The target is a tyrosine specific protein phosphatases domain-containing protein from Candidatus Competibacteraceae.

Target sequence: MKVTVLSRPEAERYTQKSPWVHLSIADPFSGVRRPRRACPRKVDALYLQFLDATPEEIENDPERGEVAPFLFNTDQAERIVAFLDQHRNAAVDVVVNCEMGISRSSAVANFVLEYLSLGQAPFAPPHYYPNPYVLEVLREAGFRRRSAKPVA

Starting binder sequence: MKILRELFKELSLAIPNLNKAEIKILWKALEEIIEKIRSRGPLTEEEYKIIKEIEKLQRRLILYIIRAEKEE

Here is the predicted structure of the unmutated complex.
């Protein structure tokens, strides 16, 4: 299983010969359409909308009450974990995109590497700058999922 | 990069006066700038800081779209 991080334009034109699943992230209100759930070689897709921000970044913003509902949240993290569990034993690759392919998607991709114990090198500077809050929330959801289920 | 920082300050101050169509145009332009920076290869720390400032502007633009839709 290989994990790939793309920008939205790259993801829109992306193809590969081997089967893959798609984790697609967009900004709220961006007008970006949901990706097709399946097509030749693409087995499944999960579509999420959340901002590339952290609670720390908005802490002193007087408008934080309007922004906070659009941050990455526990429900979205649980959906990602469930999606990964659904496909973990399949012979599929994982493609993750956000708008720019730098911060949100690389954080999710790094979680995929950790959660599925993949030997691929993490997405890191200078090509990627993973959102630390997204990764933190995912790690918490992954821990809760494994703690609730007997695993080998 | 002093010129870019001053431009970002001026854009941030202008955002409350933009209409919805102008906000969408500016958001798209900012996305294209980030893609051009990203497409040149590995990001220096300075390039990453520029991208983060652009993303802060994009976040404000989204907030103002949200506000405009609530006032309908």
């Amino acid at each position: 299983m290989k994990v790939t991080v793309l920008s939205r334009p790259e993801a829109e034109r992306y193809t590969q010969k081997s089967p893959w699943v798609h984790l697609s992230i967009a900004d709220p209100f961006s007008g970006v359409r949901r990706p097709r759930r399946a097509c030749p070689r693409k087995v499944d897709a999960l579509y999420l909308q959340f901002l590339d921000a952290t609670p720390e970044e908005i802490e002193n913003d007087p408008e934080r009450g309007e922004v906070a509902p659009f941050l990455f949240n526990t429900d979205q993290a649980e959906r990602i974990v469930a999606f990964l569990d659904q496909h973990r034993n399949a012979a599929v690759d994982v493609v993750v995109n956000c708008e720019m392919g730098i911060s949100r998607s690389s954080a999710v991709a790094n979680f995929v590497l950790e959660y599925l114990s993949l030997g691929q090198a993490p997405f890191a500077p200078p090509h990627y700058y993973p959102n630390p809050y997204v990764l933190e929330v995912l790690r918490e959801a992954g821990f809760r999922r494994r703690s609730a289920k007997p695993v080998a | 990069m002093k010129i870019l920082r001053e431009l970002f300050k001026e854009l941030s101050l202008a955002i409350p006066n933009l209409n919805k169509a102008e906000i969408k145009i500016l958001w798209k332009a900012l996305e294209e700038i980030i893609e051009k920076i990203r497409s040149r290869g590995p990001l220096t720390e300075e390039e990453y800081k520029i991208i983060k400032e652009i993303e802060k502007l994009q976040r404000r633009l989204i907030l103002y779209i949200i506000r405009a839709e609530k006032e309908e």

All structures and outcomes here are model predictions, and none has been tested experimentally.

## Trial 1: E55K

The E55K variant was predicted to bind more strongly than the starting design and became the baseline. In the binder's third helix, E55 had sat near the target's D52, one negative charge beside another. Lysine packed against D52 instead. Relieving that repulsion probably outweighed the new proximity to the target's positive R104.

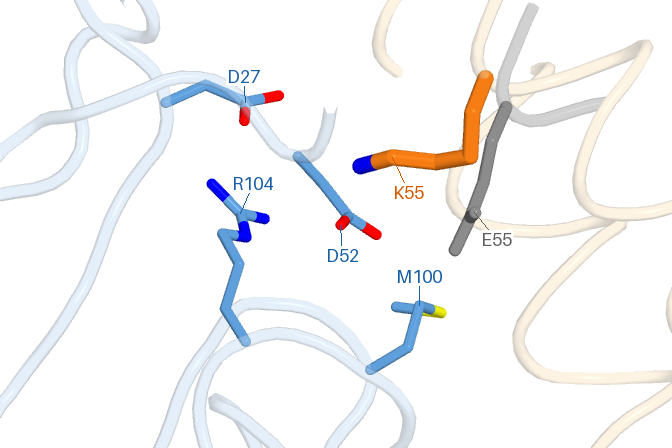
E55K beside target D27, D52, M100 and R104, with the old side chain gray, the new one orange and target residues blue. In every panel, a dashed line is a polar contact in that particular model; the text counts only contacts that most of the models share.

## Trial 2: I33E, I62V, R67K

Predicted affinity after I33E, I62V and R67K stood below the baseline's. Binder position 33 had no stable contact either way. In the third helix, V62 rested on the target's F29 instead of D27, while K67 kept the salt bridge to target E63 but lost the one to E66. The cost could not be assigned to one change.

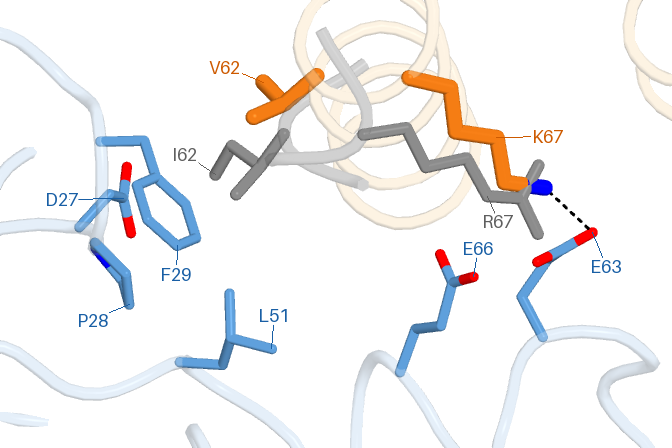
I62V and R67K with target D27, F29, E63 and E66.

## Trial 3: I62V

I62V was evaluated alone, and the prediction was unfavorable. Valine again traded the target's D27 for F29, and the binder's R59 came away from target A53. Isoleucine's extra carbon seemed to help this helix sit snugly.

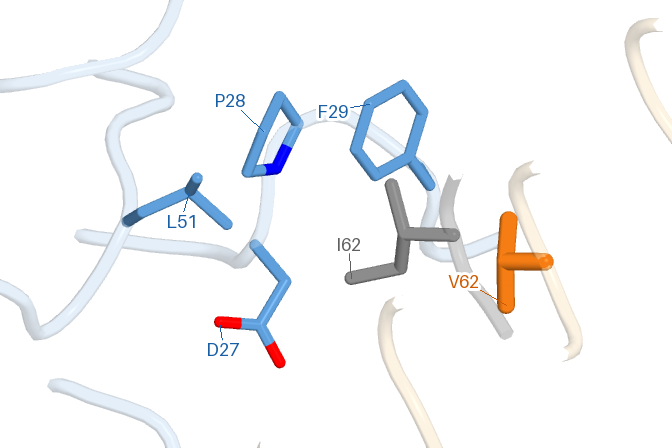
I62V with target D27, P28, F29 and L51.

## Trial 4: L43W, I62Y, R67H

With L43W, I62Y and R67H, the binder underperformed the baseline in the model, which could not place it reliably. The changes enlarged two packing residues and removed an arginine that had paired with target E63 and E66. Crowding and lost charge pairing were plausible causes, but there were no trustworthy contacts to check.

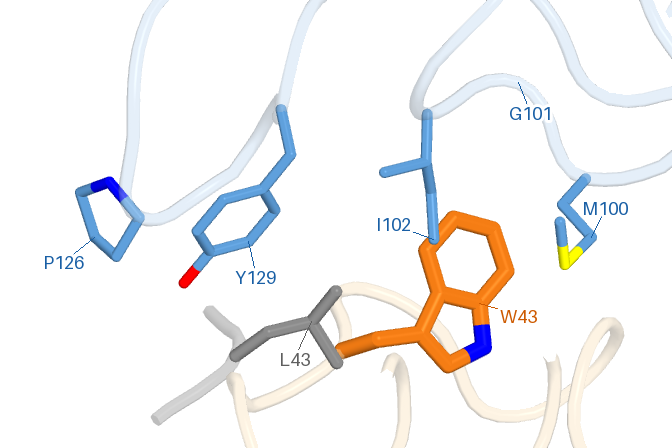
L43W with target I102, P126 and Y129.

## Trial 5: L43F

The L43F variant was expected to bind on par with the baseline, so leucine stayed. From the loop between the binder's second and third helices, both residues packed on target I102 and Y129 and used their backbone to hydrogen bond with P126 and Y129. The site apparently accepted a ring without rewarding it.

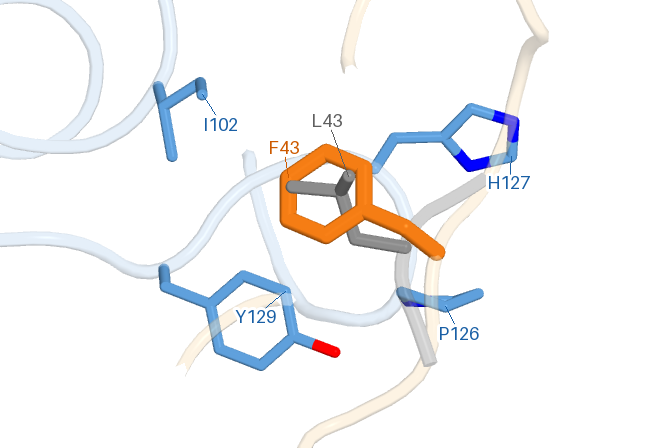
L43F with target I102, P126, H127 and Y129.

## Trial 6: E35L, Y48H, I65V

Computed affinity after E35L, Y48H and I65V fell below the baseline's, and the binder shifted on the target. L35 gained packing on target M100 and I102, and V65 on F29. However, H48 lost the hold that tyrosine had on target I102 and Y129, a possible but unisolated cause.

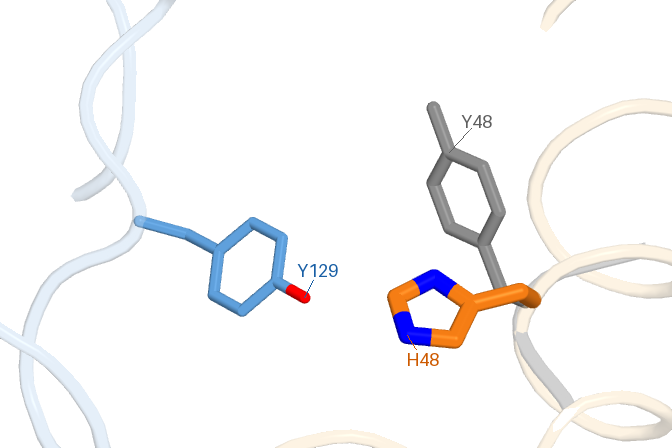
Y48H near target Y129, with the old binder laid onto the new pose.

## Trial 7: E31N

For E31N, the predicted effect on binding was strongly favorable, and the variant became the baseline. In the binder's second helix, E31 had packed on target M100 while holding its negative charge near E99. Neutral asparagine kept the packing and also touched and hydrogen bonded to E99. As at position 55, removing an acid from beside a target acid probably eased repulsion.

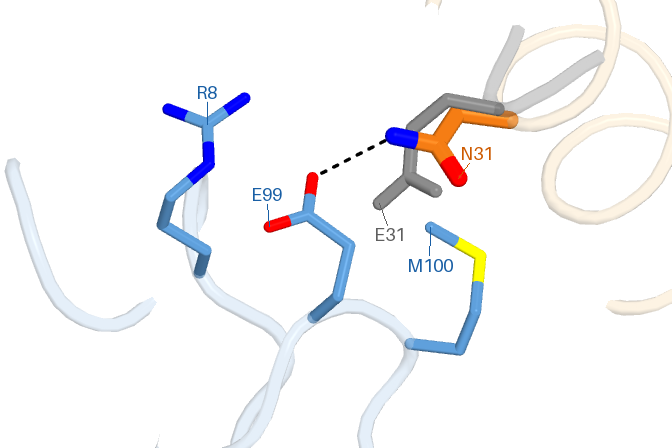
E31N with target R8, E99 and M100.

## Trial 8: L63Y

Modelled with L63Y, the binder underperformed the baseline. Tyrosine packed on target E63 and E66 just as leucine had. Elsewhere, new salt bridges formed, but the binder's W27 and N31 lost their packing and hydrogen bond, respectively, with target E99. The larger ring may have nudged the binder away from those distant contacts.

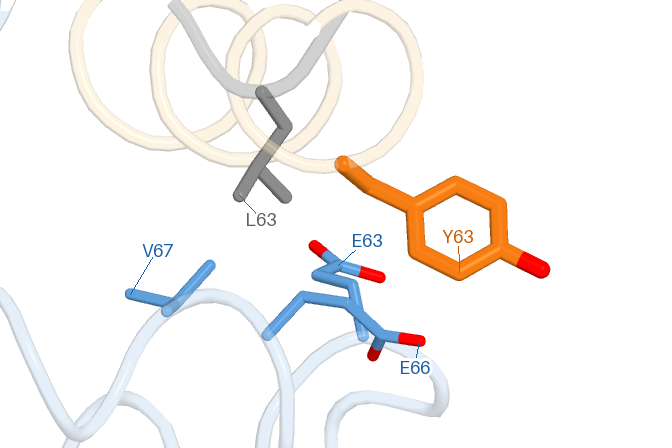
L63Y with target E63, E66 and V67.

## Trial 9: Y48L

The Y48L variant was predicted to bind more weakly than the baseline. Leucine still reached target Y129 from the third helix, but the binder's L43 lost its backbone hydrogen bond to that residue, and other polar contacts went too. Hydrophobicity alone seemed a poor substitute for tyrosine's broad ring.

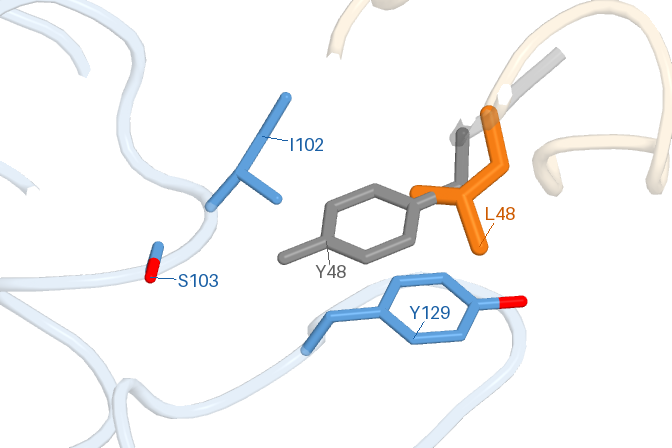
Y48L with target I102, S103 and Y129.

## Trial 10: I34Y, L63N, R67S

Predicted affinity after I34Y, L63N and R67S stood far below the baseline's. Y34 added target I102 to its packing on M100. In the third helix, N63 swapped leucine's packing on target E63 and E66 for contact with G65 and a hydrogen bond to the E66 backbone. S67 lost arginine's salt bridges. Weakening the grip on this acidic patch was a likely contributor.

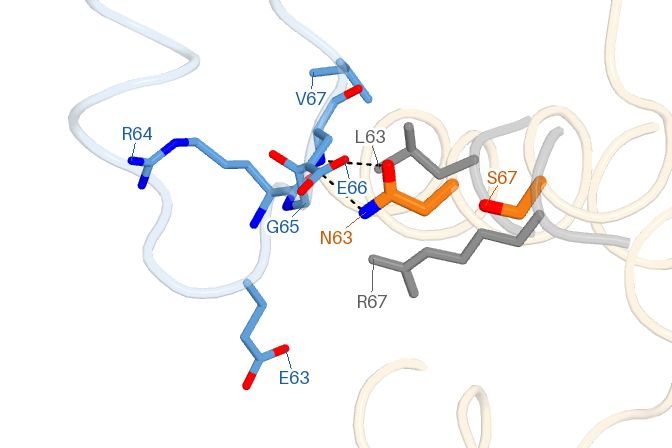
L63N and R67S with target E63, G65 and E66.

## Trial 11: W27A, Y48T, I62K

W27A, Y48T and I62K were evaluated together, and the prediction was strongly unfavorable, with no dependable binding position. The binder's W27 had hydrogen bonded to target D27 and packed on D27, S30 and E99. Its Y48 had rested on target Y129, and its I62 on D27 and L51. Stripping hydrophobic bulk from all three helical sites probably left too little to hold on with.

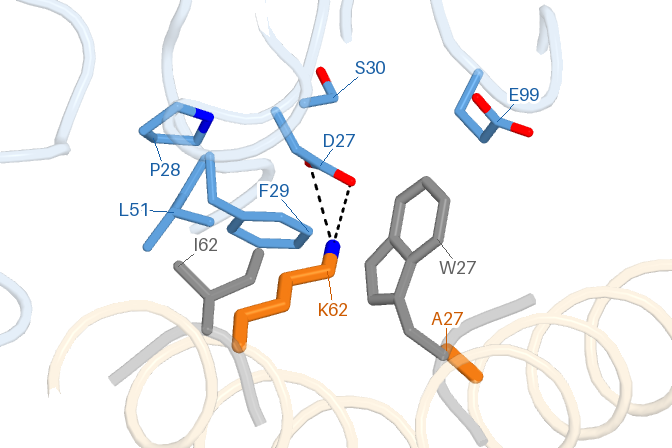
W27A and I62K with target D27, S30, L51 and E99.

## Trial 12: R59I, R60H, I65W

Carrying R59I, R60H and I65W, the binder fell far short of the baseline in the model. I59 still packed on target A53 but could not make arginine's hydrogen bond to the D52 backbone, and H60 lost the salt bridge to target E63. W65 gained packing on target F29. Removing arginines from an acidic surface may have outweighed that gain.

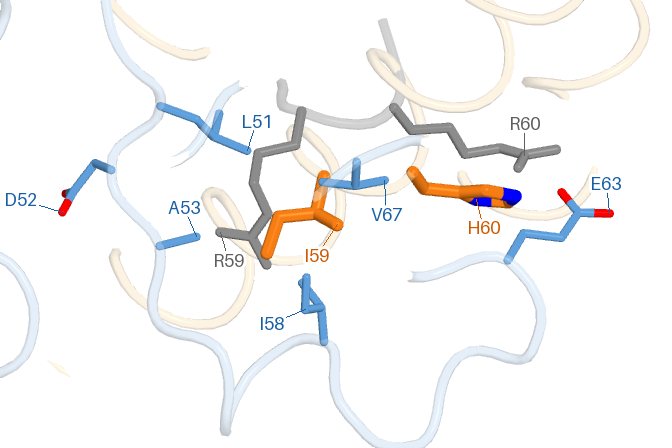
R59I and R60H with target D52, A53 and E63.

## Trial 13: K24L, K52Q, I65Y

The variant with K24L, K52Q and I65Y was expected to bind more strongly than the baseline, and replaced it. The binder's K24 had made no lasting contact, and I65 had only grazed target F29. Now L24 and Y65, from separate helices, both packed on target F29 and G31. Q52 gave up lysine's salt bridge to target E57. Fuller coverage of the F29 loop was the likeliest benefit, though no change was isolated.

The binder's N31 also lost its hydrogen bond to target E99, hinting that this bond mattered less than removing the charge had.

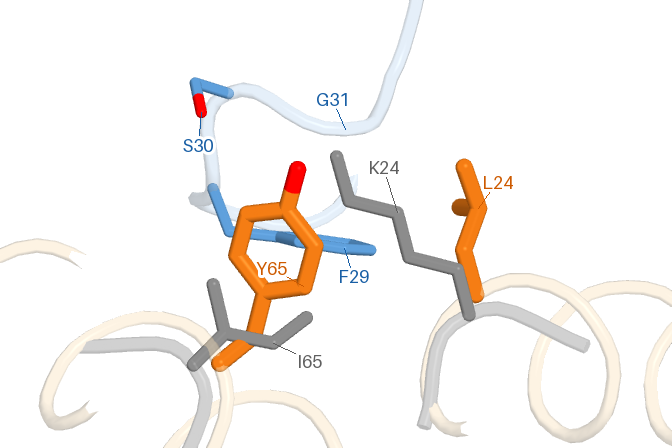
K24L and I65Y with target F29, S30 and G31.

## Trial 14: Y48Q

Computed affinity after Y48Q dropped below the baseline's. Glutamine made no sustained contact where tyrosine had packed on target Y129, and the binder's W27 and E35 lost hydrogen bonds to target D27 and S7. Together with Y48L, this suggested that position 48 benefited from a large aromatic side chain.

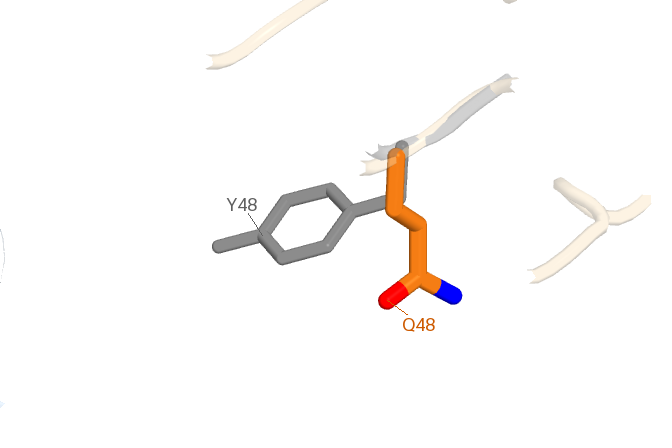
Y48Q, with the old binder laid onto the new pose and no target residue close enough to draw.

## Trial 15: K9R

The predicted effect of K9R on binding was neutral, and it was not kept. Neither side chain engaged the target from the binder's first helix, so exchanging one positive residue for another had little to alter.

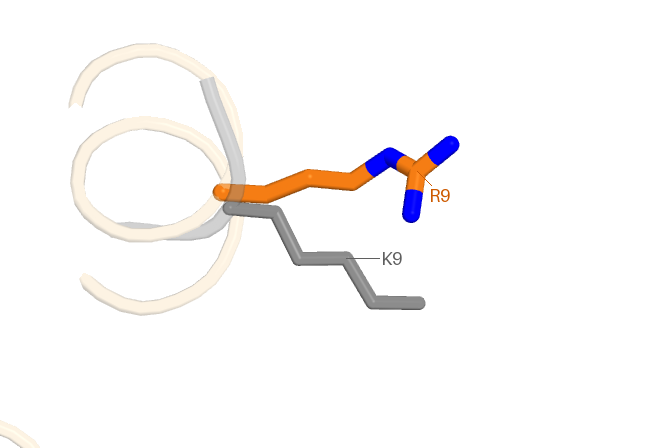
K9R, with no target residue close enough to draw.

## Trial 16: R38Y

With R38Y, the modelled binder performed like the baseline, and arginine stayed. From the second helix, R38 had formed a salt bridge with target E10, hydrogen bonded to the backbone of M100 and G101, and packed on I102. Tyrosine gave up the polar contacts but packed on both I102 and Y129, which apparently compensated.

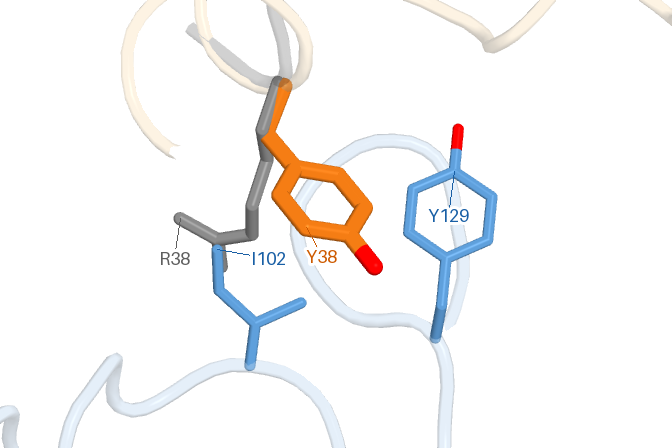
R38Y with target I102 and Y129, the old binder laid onto the new pose.

## Trial 17: R38Q, L63V, I66E

The variant with R38Q, L63V and I66E was predicted to bind far more weakly than the baseline. Q38 packed on target M100 and I102 but lost arginine's polar contacts, while V63 kept leucine's partners. The binder's E66 still touched target F70 but lost F29. Putting a charge in that aromatic patch was a plausible cause, though the changes were not separated.

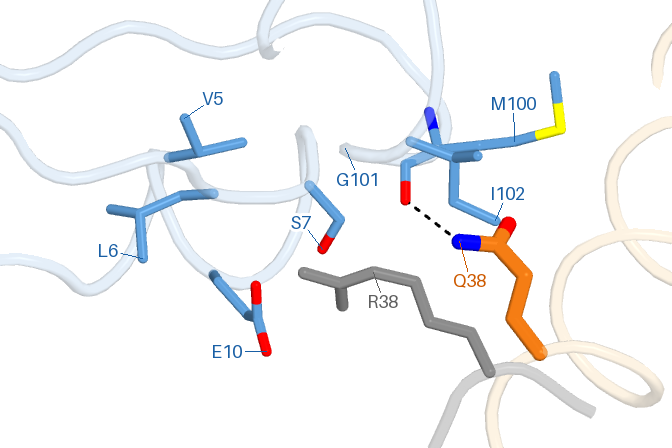
R38Q with target E10, M100, G101 and I102.

## What this target wants

The best design came from trial 13 and carried K24L, E31N, K52Q, E55K and I65Y. It was predicted to bind far better than the start, with a confidently modelled interface.

Final binder sequence: MKILRELFKELSLAIPNLNKAEILILWKALNEIIEKIRSRGPLTEEEYKIIQEIKKLQRRLILYYIRAEKEE

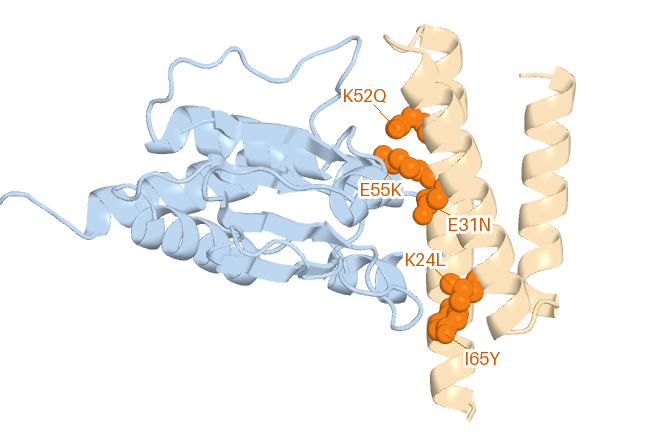
The final complex, with the target pale blue, the binder pale orange and side chains that differ from the start as orange spheres.

The predictions favored hydrophobic and aromatic side chains around the target's F29 loop, supplied by binder L24, W27, I62, Y65 and I66. At the target's M100, I102 and Y129 patch, they favored keeping binder I34, leucine or phenylalanine at 43, tyrosine at 48, and arginine or tyrosine at 38.

Facing the target's acids, the predictions preferred neutral or positive binder residues: N31 near E99, K55 near D52, and arginines at 59, 60 and 67 along the stretch from D52 to E66. Support for those arginines came only from combined changes.

The predictions argued against acids at binder positions 31 and 55, shrinking I62, swapping Y48 for leucine or glutamine, and enlarging L63 to tyrosine.